# Substitutions in a nanobody against a peptidoglycan binding-like domain

The starting design is a 113-residue nanobody (VHH) modelled against a peptidoglycan binding-like domain-containing protein from Hyphomicrobiales. All structures and binding effects described here come from computation rather than measurement.

Target sequence: MFKSKRLSVAPDLLKVTSAAPIARGATGPRVVLLQDLLCDLGYALPKSRKNGRWDGIFGVETDAAVRQFQQSKGLKADGMVGPRTLAMLDLAILANPMLDLIDIVSYKAVQMQDRILPPQRRGNVAW

Starting design: DVQLVESGGGLVQPGGSLRLSCAASESLSNILLMAWYRQGPGEQRELVAVIKGRRITNYADSVKGRFTISRDNAKNMVYLLMSNLRPEDTAVYYCNRGPNAPWGQGTQVTVSS

Co-folded model of the target and the binder:
Amino acid sequence: MFKSKRLSVAPDLLKVTSAAPIARGATGPRVVLLQDLLCDLGYALPKSRKNGRWDGIFGVETDAAVRQFQQSKGLKADGMVGPRTLAMLDLAILANPMLDLIDIVSYKAVQMQDRILPPQRRGNVAW
Amino acid sequence: DVQLVESGGGLVQPGGSLRLSCAASESLSNILLMAWYRQGPGEQRELVAVIKGRRITNYADSVKGRFTISRDNAKNMVYLLMSNLRPEDTAVYYCNRGPNAPWGQGTQVTVSS
């Protein structure tokens, strides 16, 4: 269970186990959420963004960003987003609460596919 | 990687105003989030203002209503307009893409009588 609003937006998409992490080769809305978060934490992902949208492909660039994040938190830098890495990502947002932004355009793909959407409007949103 | 250079700091009296500037070495069009941080003496660096995209902003409670973040992608600039400054706003101010991106030298703001 995530404590940040940002990771709570689509918790079923971010459900992982140690045996089934989000890792290189993954695609789809869960990768979009991860790429957007890593970028906001300061990891450059310029090749993963096309026409103003995340590509949702866990390739070399996303793998490198995950490994850098893992290293910065004292985790095994294996590029695999399992429960421990997600917990540390959640904590990174809580340590920077002004980055806990909801109703971000990057979540539109998640919202269109999720039948149980959280509240969308918080503060000033302009897209 | 993008280099960011902060400027516009200085000595100002309480109640005064300053505009900080952040010049980027590369186009800001691919950098969705930009932020201003500050670090006072003996303190940890804290996030004070965020702009994501053109107009999504957020502010620390301590600066809300007094500080305004903006960006000009055509000029590759991010700004922090600070008004009604207080002694507790004294800090080195940094702009950055996020907490885990490389940090620049910052610009000193000193608010003193």

Numbering runs sequentially along each chain, without an antibody scheme. The binder's L33 (CDR1), L47 (framework) and V50 (CDR2) cover a hydrophobic patch formed by target M98 and L99. Its CDR2 also reaches target D36 and D40, while CDR3 lies along target L41, G42 and Y43. Each candidate is compared with the parent sequence, the best design so far.

## Y59F

Binder Y59, in CDR2, only grazes target M98. With Y59F introduced, predicted affinity holds steady. Phenylalanine keeps the same marginal contact, suggesting that the tyrosine hydroxyl adds little.

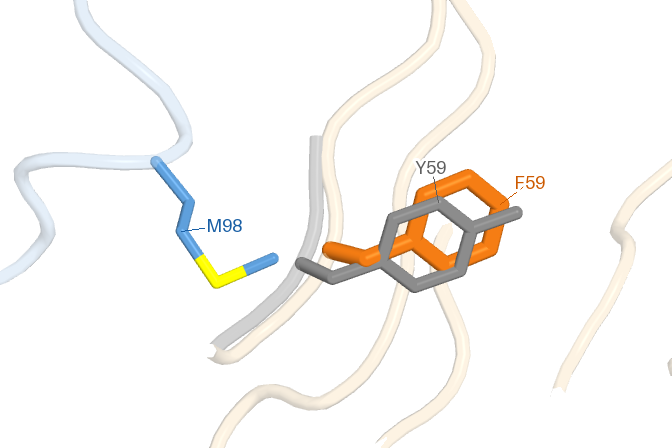
Y59F beside target M98, with the old side chain gray, the new one orange and target residues blue. These views use one predicted model apiece and draw its polar contacts as dashes; the text follows the consensus of the predictions, so the two can differ.

## K52W

Binder K52, in CDR2, forms salt bridges with target D36 and D40 and packs against D40, L101 and I104, although the target's positive R6 is close. For predicted binding, K52W is strongly detrimental. No reliable pose emerges. An uncharged indole cannot replace the salt bridges, which probably explains the loss.

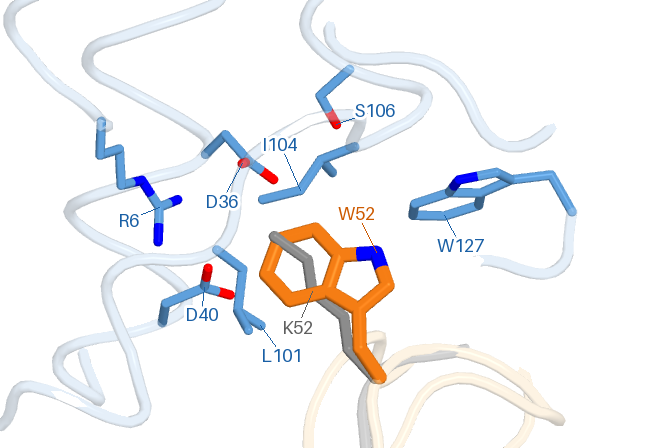
K52W laid onto the parent's pose, with target R6, D36, D40, L101 and I104.

## I56F

Binder I56, also in CDR2, rests against target W127. Computed for I56F: essentially unaltered binding. The phenylalanine finds no steady partner, and binder K52 trades target I104 for D103. The W127 contact appears dispensable.

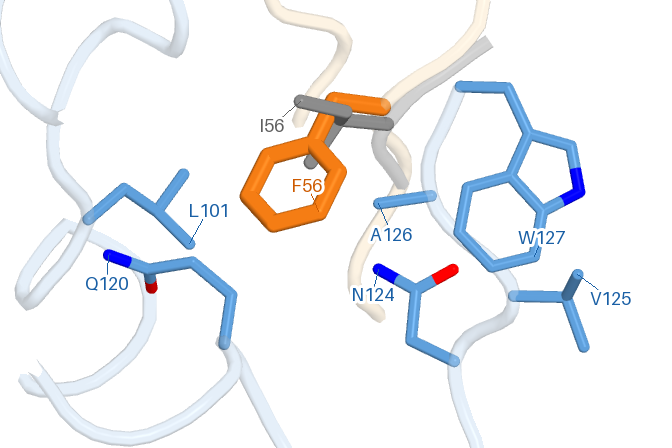
I56F with target L101, Q120 and N124 through W127.

## A101L

Binder A101, in CDR3, packs against target G42. A101L likely leaves complex formation unaffected. Leucine only brushes G42 and the pose shifts. Binder R97 and N100 lose hydrogen bonds to the backbone of target G42 and L41, while binder R54 gains one with target Q113, so the changes may offset each other.

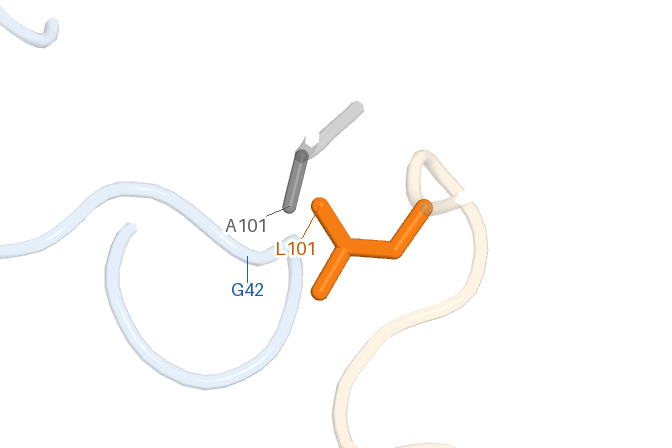
A101L beside target G42.

## K52N

This candidate puts a small polar amide in place of the lysine that pairs with target D36 and D40. With K52N introduced, predicted affinity falls, and the binder has no dependable pose. Asparagine can donate hydrogen bonds but is short and neutral, so polarity alone seems insufficient.

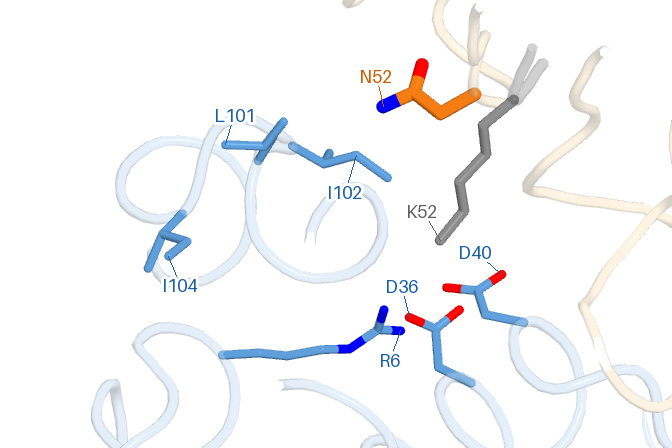
K52N with target R6, D36, D40, L101, I102 and I104.

## K52Y

Here the lysine facing target D36 and D40 gives way to a ring with a hydroxyl. For modelled binding, K52Y is highly detrimental. The binder cannot be placed with confidence. Tyrosine has reach and a hydrogen-bond donor, which again points to the missing charge.

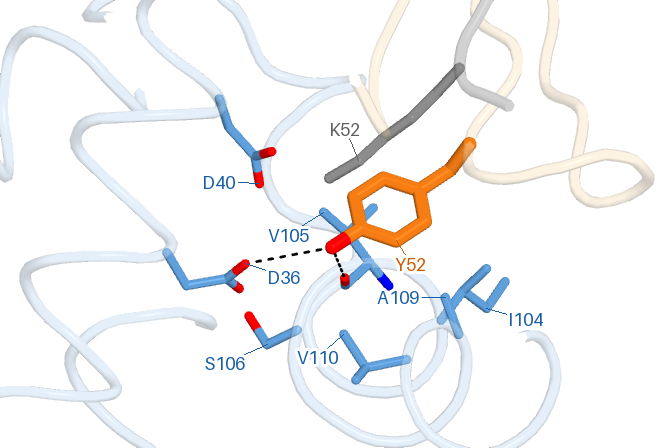
K52Y with target D36, D40, I104, V105 and S106.

## L33Q/N58S

Binder L33 packs against target D40 and L99, while binder N58, in CDR2, touches target M98 and hydrogen-bonds to its backbone. Computed for L33Q/N58S: about the same binding.

In a shifted pose, Q33 hydrogen-bonds to the backbone of target D40 and S58 contacts target I102. Binder L32 gains target C39, but binder V50 and K52 lose some packing. Gains and losses may balance, though neither substitution can be judged alone.

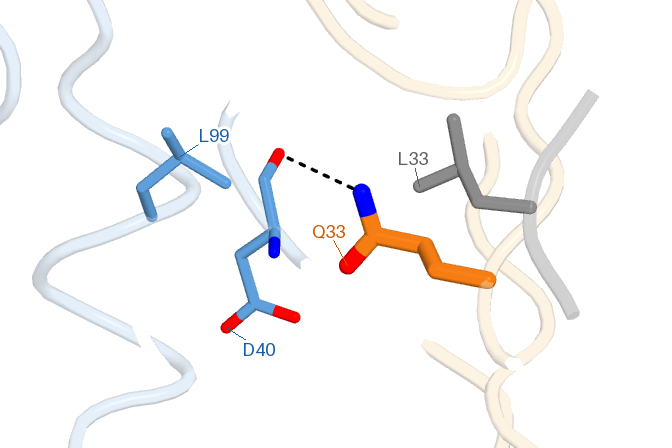
L33Q with target D40 and L99.

## G98E

Binder G98, in CDR3, lightly touches target D40, L41 and G42. G98E likely leaves complex formation about as favorable as before. The binder adopts a different pose, however, with the glutamate grazing target N96 and M98. This result therefore does not show that glutamate fits the original arrangement.

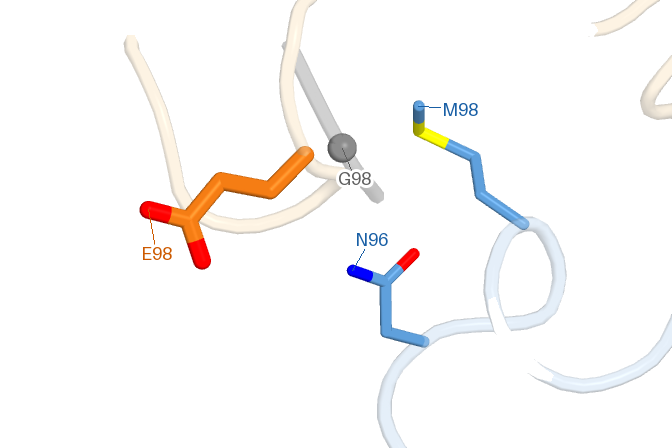
G98E with target N96 and M98, the parent laid onto the new pose.

## Y59Q

This substitution removes the aromatic ring that skims target M98. With Y59Q introduced, expected affinity stays about level. Glutamine skims M98 too, supporting the view that binder position 59 is peripheral.

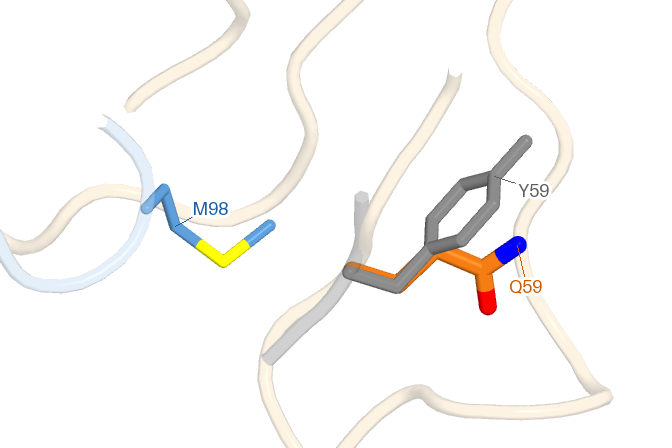
Y59Q beside target M98, the parent laid onto the new pose.

## K52I

Besides pairing with the aspartates, binder K52 lies against target L101 and I104, both hydrophobic like isoleucine. For predicted binding, K52I is severely detrimental, and no convincing pose is found. Hydrophobicity apparently cannot compensate for leaving target D36 and D40 without their positive partner.

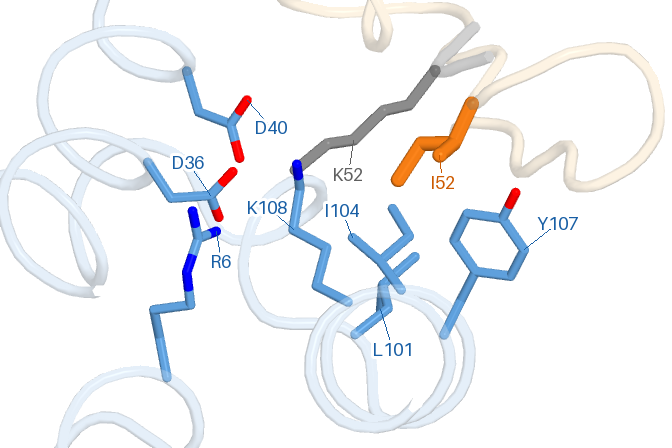
K52I with target R6, D36, D40, L101 and I104.

## L33Y

Binder L33 sits between target D40 and L99. Computed for L33Y: weaker binding. The pose is too uncertain for new contacts to be read. Since glutamine was tolerated here alongside N58S, the trouble may be the ring's bulk more than its polar hydroxyl.

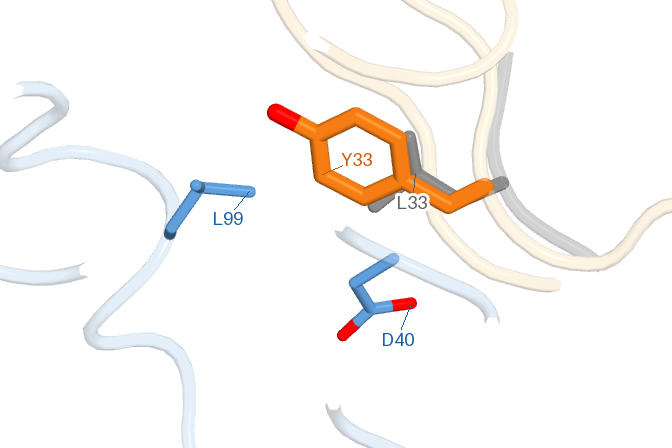
L33Y with target D40 and L99.

## I56D/N100K

Binder I56 touches target W127. Binder N100, in CDR3, packs against target Y43 and hydrogen-bonds to the backbone of L41. I56D/N100K likely disfavors complex formation.

D56 has no steady contact, and K100 only brushes target L41, G42, Y43 and S72. The pose shifts, and binder R97 loses its bond to target G42. A loosened CDR3 is a plausible cause, but the aspartate could also contribute.

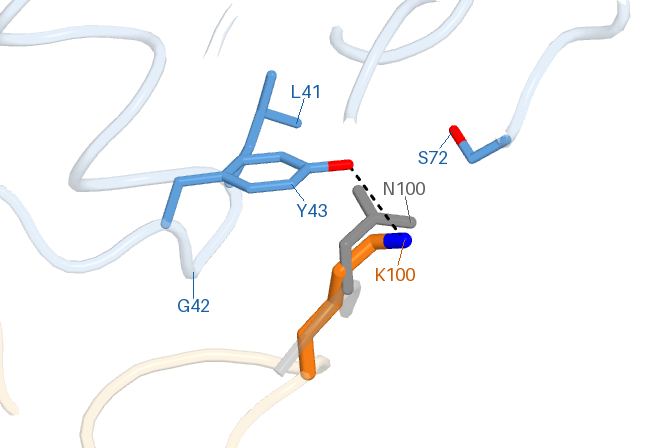
N100K with target L41, G42, Y43 and S72.

## N30D/I56R

Binder N30, in CDR1, has no steady target contact, while binder I56 lies against target W127. With N30D/I56R introduced, predicted affinity rises, and this candidate becomes the parent sequence.

R56 hydrogen-bonds to the backbone of target I102. D30 still lacks a steady partner, but its neighbor I31 now packs against target R49, G52 and R53. Some contacts disappear, including one hydrogen bond from binder N100 to target L41. Arginine's reach may help, as may a negative charge near this basic target loop, but their contributions cannot be separated.

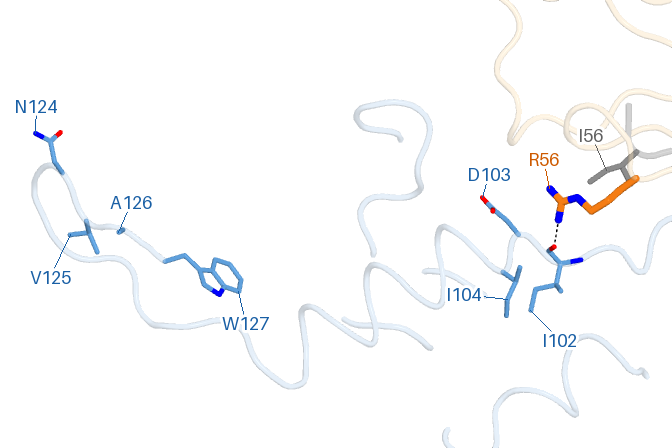
I56R with target I102, D103, I104 and W127.

## R97Y

Binder R97, in CDR3, packs against target G42 and hydrogen-bonds to its backbone. For predicted binding, R97Y is detrimental. The binder takes a different pose, with tyrosine just reaching target M98. Arginine's long, flexible hydrogen-bond donor probably helps hold CDR3 in place.

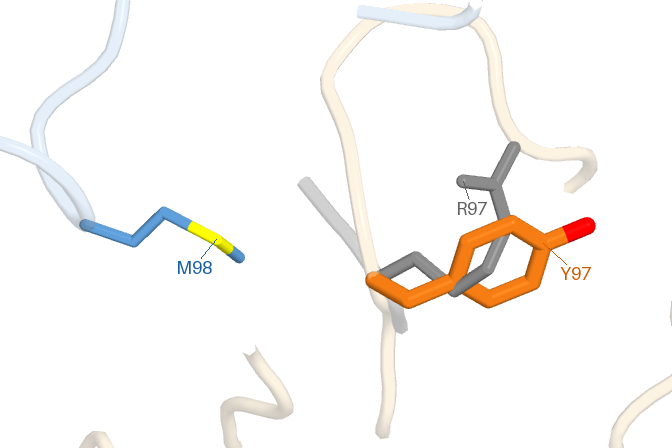
R97Y beside target M98, the parent laid onto the new pose.

## G98N

In this parent, binder G98 still skims target D40, L41 and G42. Computed for G98N: weaker binding.

Asparagine makes only faint contacts with those residues and target M98. As the pose shifts, binder L33, A35 and Y37 gain packing against M98, but binder I31 loses target R49, G52 and R53. Accommodating a side chain here may pull CDR1 off that loop.

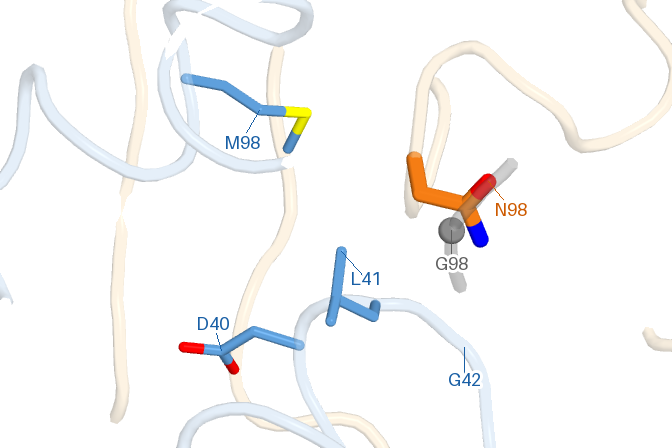
G98N with target D40, L41, G42 and M98.

## L32P

Binder L32, in CDR1, makes only glancing contact with target C39 and R49 in the current parent. L32P likely favors complex formation, and it is carried forward with N30D/I56R.

Proline packs against target C39, R49 and W54. Binder I31 gives up its contacts with target R49, G52 and R53, but CDR2 gains packing: K52 with target D103, R56 with I104 and N58 with L101. The compact ring may fit more closely than leucine while steadying the CDR1 backbone.

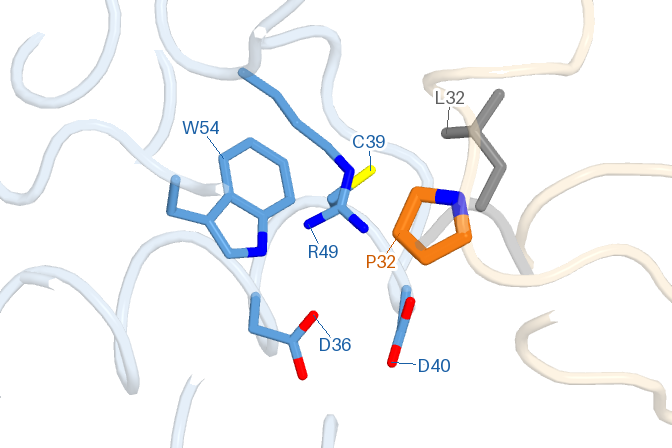
L32P with target D36, C39, D40, R49 and W54.

## G98Y

Binder G98, lightly touching target D40, L41 and G42, now becomes a large aromatic residue. With G98Y introduced, predicted affinity falls sharply.

Tyrosine packs against target L41 and L99, but the pose shifts. Binder L47 and V50 lose L99, and binder K52 loses a hydrogen bond to the backbone of target L101. Glutamate, asparagine and tyrosine all move the binder, suggesting little room at this position. Only glutamate, on an earlier parent, reaches an equally favorable alternative.

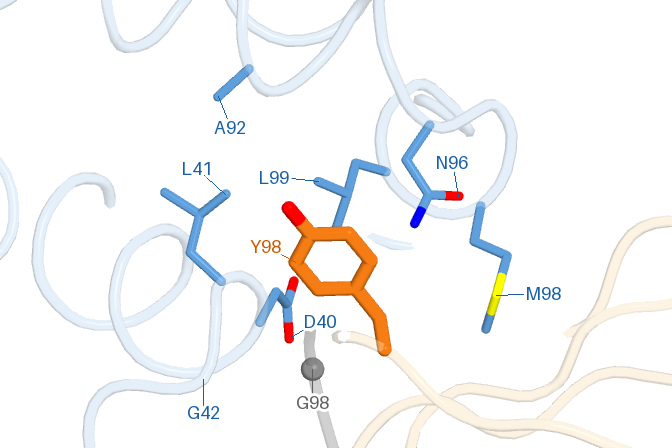
G98Y with target D40, L41, G42, N96, M98 and L99.

## K52Y on the N30D/L32P/I56R parent

In this parent, binder K52 pairs with target D36 and D40, hydrogen-bonds to the backbone of L101 and packs against L101 and D103. For computed binding, K52Y is strongly detrimental here too.

This time a pose emerges, with tyrosine hydrogen-bonding to target D36 and touching I104. The salt bridges are gone, and binder N58 and R97 lose bonds to the backbone of target M98 and Y43. A neutral hydrogen bond seems a poor replacement for charge pairing.

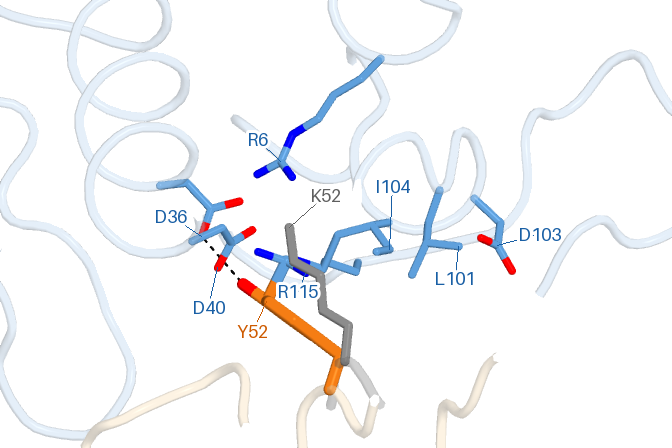
K52Y with target R6, D36, D40, L101, D103 and I104.

## The resulting design

The best design carries N30D/L32P/I56R. Its predicted binding is far better than that of the starting design, with moderate confidence in the modelled interface. In this complex, binder D30 packs against target R49 and K50 and hydrogen-bonds to the backbone of G52.

Final sequence: DVQLVESGGGLVQPGGSLRLSCAASESLSDIPLMAWYRQGPGEQRELVAVIKGRRRTNYADSVKGRFTISRDNAKNMVYLLMSNLRPEDTAVYYCNRGPNAPWGQGTQVTVSS

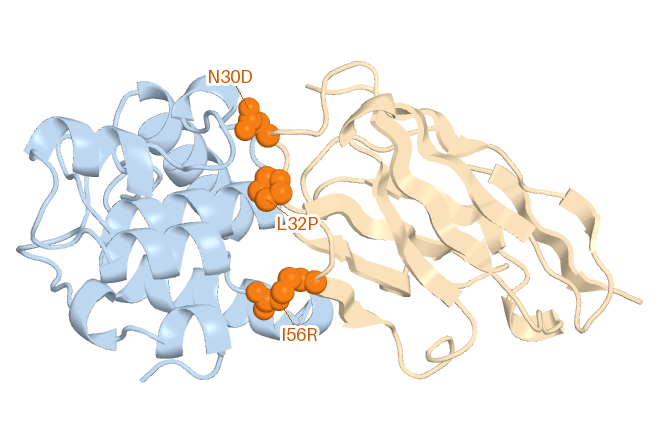
The whole complex, with the target pale blue, the binder pale orange and side chains that differ from the start as orange spheres.

## What this target wants from a binder

The predictions most clearly favor lysine at binder position 52, where its charge meets target D36 and D40. Around it, they favor keeping binder L33, L47 and V50 over the hydrophobic M98/L99 patch of the target.

Much of the remaining interface uses the target's backbone. Binder R97 bonds to target G42 and Y43, N100 to L41, N58 to M98 and R56 to I102, so these positions suit hydrogen-bond donors of the right length. In CDR1, the predictions favor a compact proline at 32 against target C39, R49 and W54. Aspartate at 30 is supported only together with arginine at 56.

The changes to avoid are uncharged residues at binder position 52, tyrosine at 33 or 97, and the I56D/N100K pair. Position 98 is best left as glycine, while the substitutions tried at 59 and 101 offer no predicted gain.